User: The target is a Hedgehog/Intein (Hint) domain-containing protein from Rhodobacterales, possibly just one domain of it: MINPFEGRAAPLSGPARDLLPITPDDNTDLSTVAVALFVETGGTVSFVTVAGETRSVSIGDFSILPVGVMRVLSTGTTASGLHGFLI
The starting antibody Fv is: VH: QVQLQQSGPELVRPGVSVKISCKGSGYTFTSYFMHWVKQSHAESLEWIGVIVPAIGATNYNQKFKDKATMTVDISSSTAYLELARLTSEDSAIYYCARFNLRLNGFDYWGQGTLVTVSS VL: DIVMTQTPKFLLVSAGDKVTITCKASQSISNYLTWYQQKPGQSPKLLIYYASNRFTGVPDRFTGSGYGTDFTFTISTVQAEDLAVYFCQQQYQNPLTFGGGTKVEIK

This is the structural model for those sequences.
Amino acid sequence: MINPFEGRAAPLSGPARDLLPITPDDNTDLSTVAVALFVETGGTVSFVTVAGETRSVSIGDFSILPVGVMRVLSTGTTASGLHGFLI
Amino acid sequence: QVQLQQSGPELVRPGVSVKISCKGSGYTFTSYFMHWVKQSHAESLEWIGVIVPAIGATNYNQKFKDKATMTVDISSSTAYLELARLTSEDSAIYYCARFNLRLNGFDYWGQGTLVTVSS
Amino acid sequence: DIVMTQTPKFLLVSAGDKVTITCKASQSISNYLTWYQQKPGQSPKLLIYYASNRFTGVPDRFTGSGYGTDFTFTISTVQAEDLAVYFCQQQYQNPLTFGGGTKVEIK
Repeated sequence: MINPFEGRAAPLSGPARDLLPITPDDNTDLSTVAVALFVETGGTVSFVTVAGETRSVSIGDFSILPVGVMRVLSTGTTASGLHGFLI
Repeated sequence: QVQLQQSGPELVRPGVSVKISCKGSGYTFTSYFMHWVKQSHAESLEWIGVIVPAIGATNYNQKFKDKATMTVDISSSTAYLELARLTSEDSAIYYCARFNLRLNGFDYWGQGTLVTVSS
Repeated sequence: DIVMTQTPKFLLVSAGDKVTITCKASQSISNYLTWYQQKPGQSPKLLIYYASNRFTGVPDRFTGSGYGTDFTFTISTVQAEDLAVYFCQQQYQNPLTFGGGTKVEIK
């Protein structure tokens, strides 16, 4: 099997290496920074960006939010089925 | 320099409500979370909840859900704690505390607001 | 709720003594533990964050260690100005909870 990700630095605009489920948590950073979020069930998502700013957005079902995120807050988040794209 | 200035002491009768203010200065108010903490006596600290000023969202300790209401006024960089239907058990010092995400801790505290509920 | 058990409740020590305070969490909190100092008549002040890192301006005599459930706070050579109540706090899971405090007095 040929792995095109092996031995290469991944660009931020390319496919992610992995997708991990996120449990929103006011107190814990993601284990690694997500380059985008996937949302299965829409609602409000509240999060801290890699710029250090806290944001909240409404987003629909089965949607991708392409922003660098270091923490997804439980406070202010009603969306569910959240996943982080990882490089 | 970072400062959290709280409103002055309150002496009230049971059954009324009070609203405590906490004015933040010396920093960007919306870049930090604000927490409220109750101190009933020297060795009793209880977390009331958090308000996220940038988005207005709140999370309460279930113990205080029917007692406390947290709000903010971003334009004046001020957080508020309202305590409803006061009883003698609500007599305490109430602190606002700034949460620093980088430290995961309360790096600055207000001076405290003494609330005394007397019959 | 995560229960934080802090011991001892009270210490009477001489200046120059080593003070050791322990804090035990009822479940793992990783290193999400904070230590605060509250001098008489003052609000709490942050001393140690992430279990072992000193906050800005905190003297070297204050140290913290631990991971998981068992945490230790130490004052290597206590000074008269260290008279205070010391609190641990878990910052891992809402509701955030504090230890019961340790009153340190200097004889």
Where do they meet?

Expert: All structures and binding outcomes here are computed, not measured. Numbering runs sequentially along each chain. The heavy chain sits against target strand residues, including Val48 and Thr54 to Ser56, and loop residues Leu73 and Thr75. The light chain meets the target loop from Asp25 to Thr28.

User: What happens in a trial of heavy-chain A54N and T58P?

Expert: The pair is predicted to be damaging. In CDR-H2, Ala54 grazes target Thr54 and Thr58 grazes target Thr75. The variant has no reliable pose, so the cause is uncertain, though proline may constrain the backbone.

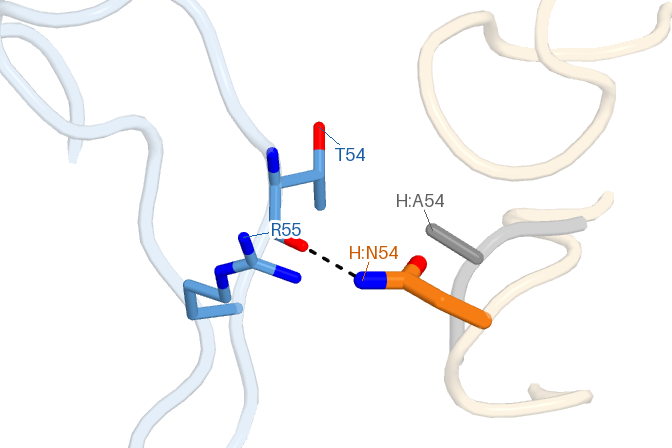
Heavy-chain A54N near target Thr54 and Arg55, with the old side chain gray, the new one orange and target residues blue. These views use one predicted model apiece and draw its polar contacts as dashes; the discussion ignores those that don't recur across predictions.

User: What about heavy-chain I55L with light-chain N94L?

Expert: They are predicted to destabilize the complex greatly. Ile55 in CDR-H2 rests against target Arg55 and Ser56, while Asn94 in CDR-L3 hydrogen-bonds to target Asp26 and Asn27. A leucine side chain cannot make those bonds, a plausible cost, but the new pose is uncertain.

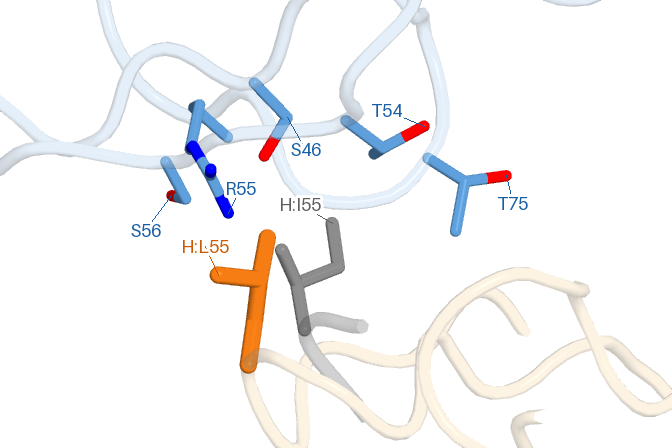
Heavy-chain I55L near target Thr54, Arg55 and Ser56.

User: And heavy-chain F33Y with V50G?

Expert: These are predicted to be tolerated, with no clear gain, so the starting design stays. Phe33 in CDR-H1 lies against target Thr54 and Leu73; tyrosine adds a hydrogen bond to that threonine but loses the leucine. In CDR-H2, Gly50 gives up valine's faint contact with target Asp26 and Thr75. Gains and losses may cancel.

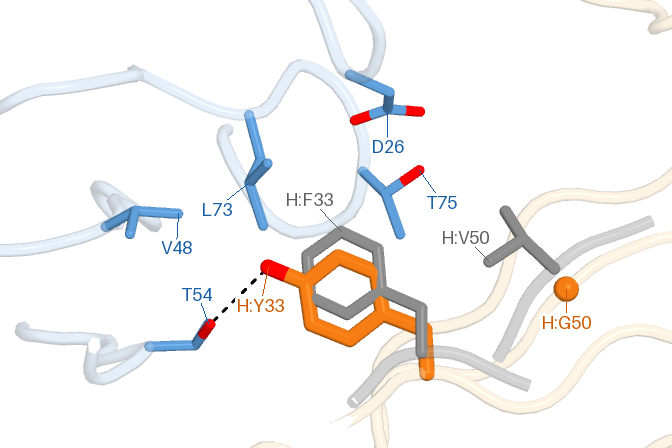
Heavy-chain F33Y and V50G with target Asp26, Thr54, Leu73 and Thr75.

User: How do heavy-chain F33L and I55A fare?

Expert: They are predicted to be tolerated and are not carried forward. Both smaller side chains lose their packing, Leu33 only brushing target Thr54 and Leu73, and Ala55 target Ser46 and Ser56. Other heavy-chain residues may compensate: the Ser31 backbone hydrogen-bonds to target Thr54, and Val52 settles against target Leu73 and Thr75.

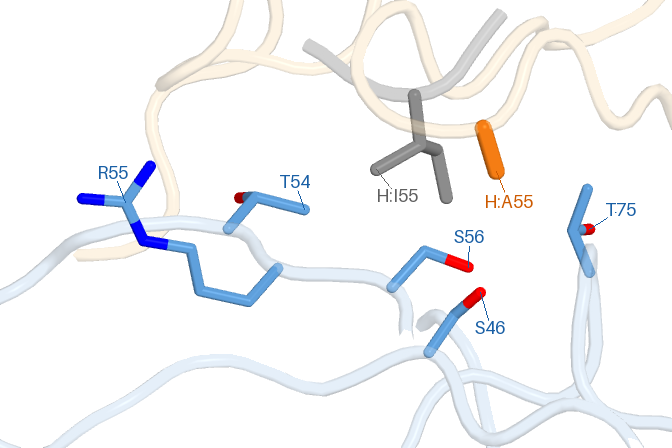
Heavy-chain I55A near target Ser46, Arg55 and Ser56.

User: What does light-chain L96M do?

Expert: It is predicted to be damaging. Leu96 in CDR-L3 hardly reaches target Asn27, and the methionine variant cannot be placed with confidence, so the contacts offer no explanation.

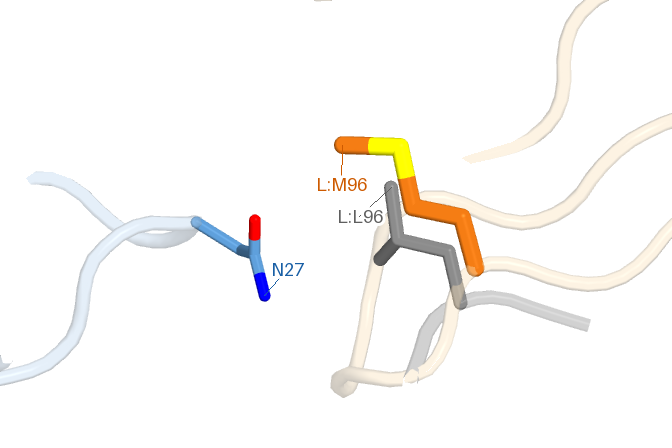
Light-chain L96M near target Asn27.

User: How about heavy-chain F33W with light-chain Y92L?

Expert: This pair is predicted to be advantageous and gives the best design so far. Tryptophan, with its large ring and NH donor, hydrogen-bonds to target Thr54 while still covering target Leu73. In CDR-L3, Tyr92 only skims the target loop, whereas the Leu92 backbone hydrogen-bonds to target Asn27.

Either edit could be responsible. The gain comes despite losses in CDR-H3, where Leu101 leaves target Arg71 and Asn104 stops bonding to target Arg71 and the Asn27 backbone.

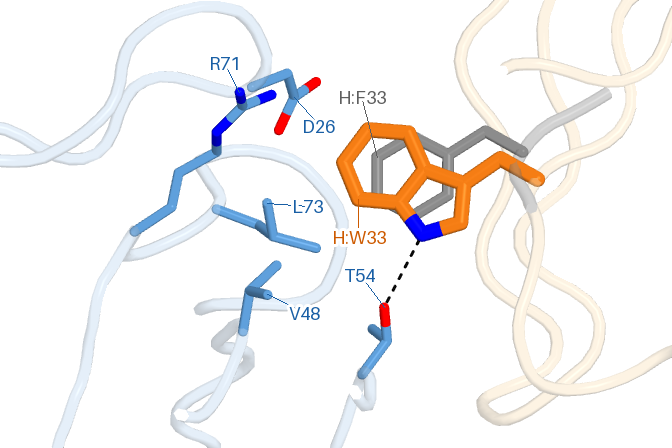
Heavy-chain F33W near target Thr54 and Leu73.

User: What if heavy-chain T58S and light-chain Q91G are added?

Expert: They are predicted to stabilize the complex, and both are carried forward. Before and after, heavy-chain position 58 only grazes target Thr75, and light-chain position 91, in CDR-L3, target Asn27. Heavy-chain Asn59 even loses its hydrogen bond to target Thr75. The contacts don't explain the gain; smaller side chains may let the loops settle.

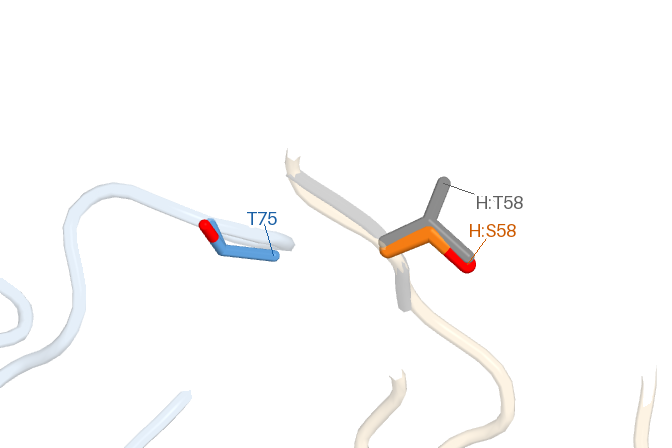
Heavy-chain T58S near target Thr75.

User: On that design, what do heavy-chain I55L and light-chain L96M do?

Expert: Together they are predicted to be severely damaging. Leu55 covers target Thr54 to Ser56 as isoleucine does, and Met96 stays marginal at target Asn27. However, light-chain Asn94 loses its bond to target Asp26, hinting that a change in shape disturbs the fit.

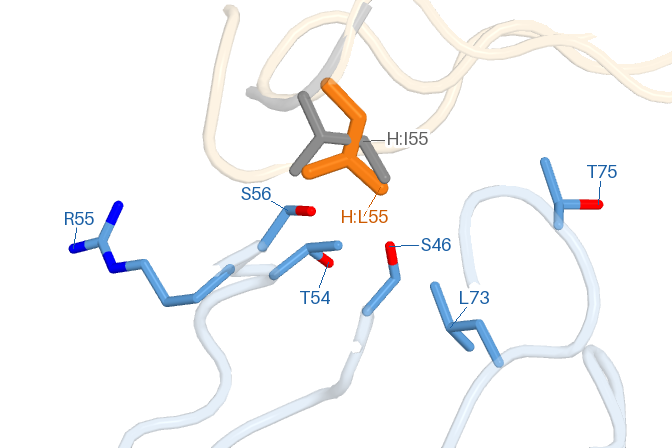
Heavy-chain I55L near target Thr54, Arg55 and Ser56.

User: And heavy-chain I55V with light-chain G91F?

Expert: A large destabilization of the complex is predicted. The shorter Val55 lies against target Ser46 and Ser56, giving up target Thr54 and Arg55. Phe91 adds bulk yet still scarcely meets target Asn27, and light-chain Leu92 loses its backbone bond there. Heavy-chain Asn104 regains its original hydrogen bonds, apparently without making up for this.

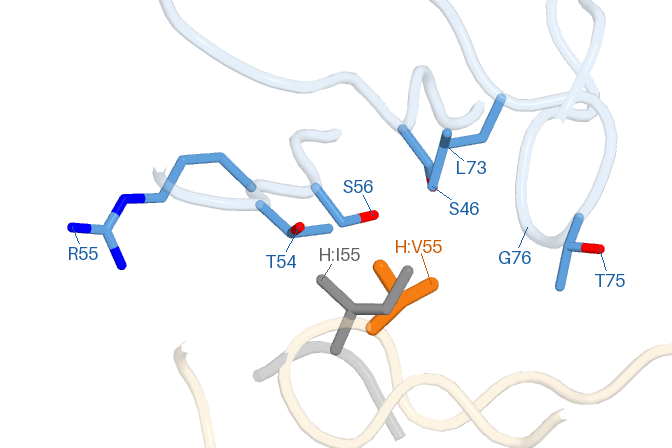
Heavy-chain I55V near target Ser46, Thr54, Arg55 and Ser56.

User: What about heavy-chain L101F?

Expert: It is predicted to be highly damaging. Leu101 sits against target Val48; phenylalanine keeps that contact and reaches target Met70 and Arg71, but heavy-chain Ile55 comes off target Thr54. The rigid ring may wedge the binder out of position despite touching more.

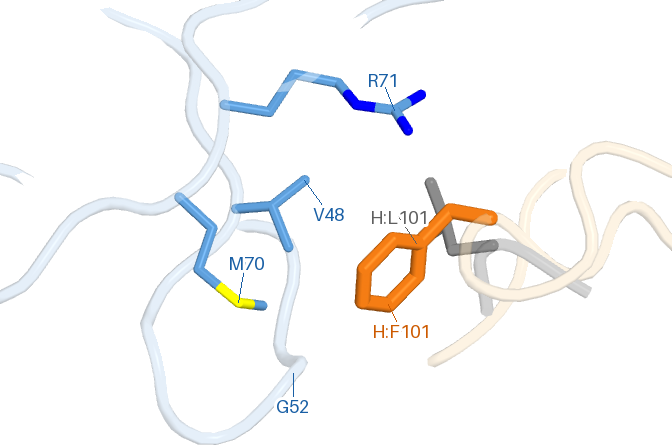
Heavy-chain L101F near target Val48, Met70 and Arg71.

User: How does heavy-chain I55V fare with light-chain L92G?

Expert: The combination is predicted to destabilize the complex. Val55 again trades target Thr54 and Arg55 for Ser46. Gly92 loses the backbone bond to target Asn27, and light-chain Asn94 its bond to target Asp26. Glycine's flexibility may loosen CDR-L3, though the two edits cannot be separated.

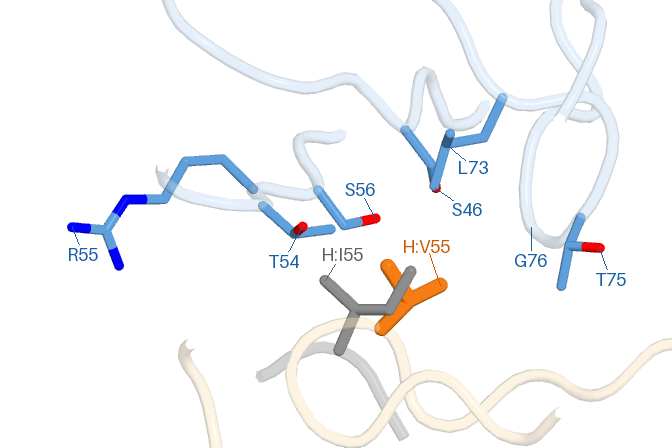
Heavy-chain I55V with target Ser46 and Thr54 to Ser56.

User: And heavy-chain S31G with A57L?

Expert: These are predicted to be damaging. In the best design so far, Ser31 in CDR-H1 hydrogen-bonds to target Glu53; glycine, lacking a hydroxyl, does not. In CDR-H2, Leu57 extends alanine's contact with target Thr75 to Gly76. Heavy-chain Asn59 swaps packing on target Thr75 for a hydrogen bond, and light-chain Asn94 releases target Asp26. The lost bonds may outweigh the additions.

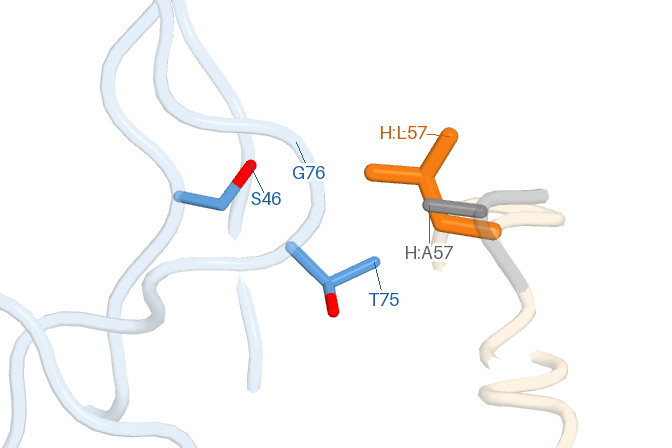
Heavy-chain A57L near target Thr75 and Gly76.

User: What do light-chain Y32R and N94R do?

Expert: They are predicted to destabilize the complex sharply, and no dependable pose emerges. Tyr32 in CDR-L1 leans on target Thr28, and Asn94 bonds to target Asp26 and Asn27. Arginine might complement the loop's aspartates in charge, but may be too long to preserve these contacts.

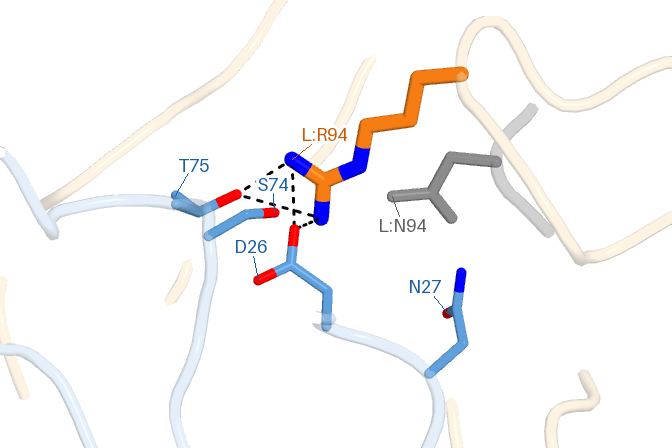
Light-chain N94R near target Asp26 and Asn27.

User: What about heavy-chain W33F with light-chain L92Y?

Expert: Restoring these starting residues is predicted to be damaging. Phe33 packs against target Thr54 and Leu73 without tryptophan's hydrogen bond, and Tyr92 lacks the backbone bond to target Asn27. Heavy-chain Ser31 also loses target Glu53, and heavy-chain Val52 target Thr54. This supports Trp33 and Leu92 as a pair, without ranking them.

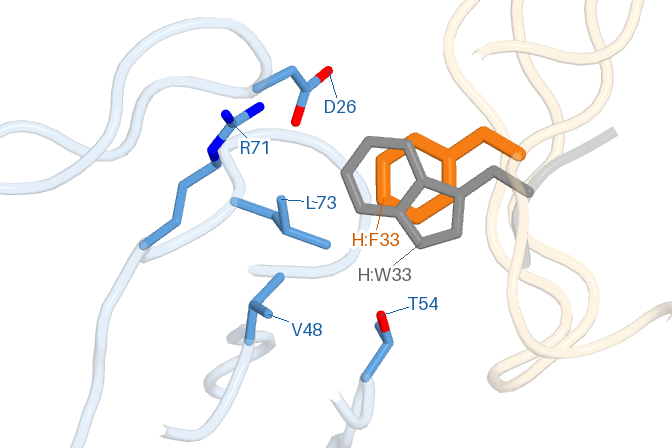
Heavy-chain W33F near target Thr54 and Leu73.

User: How does heavy-chain N59S fare?

Expert: It is predicted to be tolerated, without displacing the best design so far. At this CDR-H2 position, serine rests against target Thr75 as asparagine does, suggesting that the amide is dispensable here.

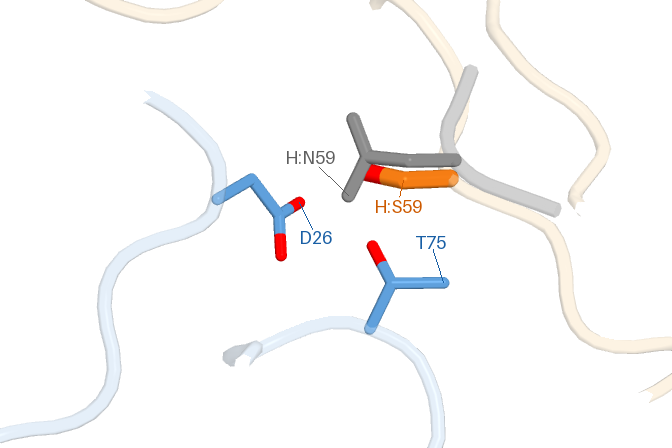
Heavy-chain N59S near target Asp26 and Thr75.

User: And heavy-chain V52I?

Expert: This edit is predicted to be advantageous and is kept. Both side chains pack from CDR-H2 against target Thr54. Isoleucine retains valine's branching and adds a carbon, so it probably fills that space more snugly.

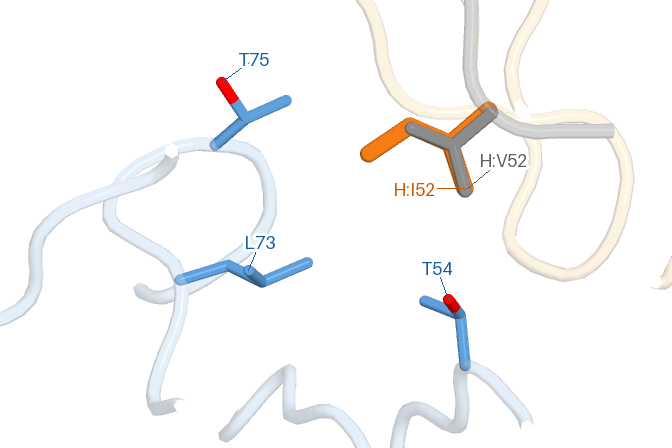
Heavy-chain V52I near target Thr54, Leu73 and Thr75.

User: Which design is best overall?

Expert: The one combining heavy-chain F33W, V52I and T58S with light-chain Q91G and Y92L. It is predicted to be far better than the start, with a confidently modelled interface.
Its sequence is: VH: QVQLQQSGPELVRPGVSVKISCKGSGYTFTSYWMHWVKQSHAESLEWIGVIIPAIGASNYNQKFKDKATMTVDISSSTAYLELARLTSEDSAIYYCARFNLRLNGFDYWGQGTLVTVSS VL: DIVMTQTPKFLLVSAGDKVTITCKASQSISNYLTWYQQKPGQSPKLLIYYASNRFTGVPDRFTGSGYGTDFTFTISTVQAEDLAVYFCQQGLQNPLTFGGGTKVEIK

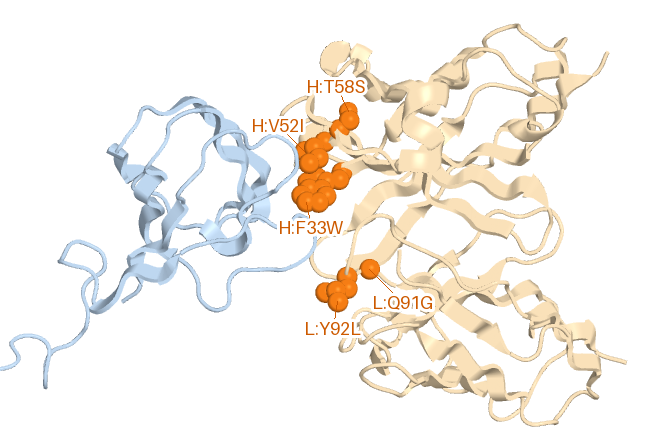
The final complex, target pale blue and binder pale orange, with side chains that differ from the start as orange spheres.

User: What does this target want from a binder?

Expert: The predictions favor surrounding target Thr54 with heavy-chain Trp33, which hydrogen-bonds to it and covers target Leu73, and the branched, nonpolar Ile52 and Ile55. Elsewhere on the heavy chain, they favor the polar Ser31 at target Glu53, Leu101 against target Val48, and either asparagine or serine at position 59 beside target Thr75.

On the light chain, they favor the aromatic Tyr32 against target Thr28, Leu92 with its backbone bond to target Asn27, and the short, polar Asn94 bonding to target Asp26 and Asn27. Small residues at heavy-chain 58 and light-chain 91 are favored as a pair.

The clearest things to avoid are phenylalanine at heavy-chain 101 and methionine at light-chain 96. Leucine or valine at heavy-chain 55 and replacements of light-chain Asn94 also look unfavorable, though they appear only in paired edits.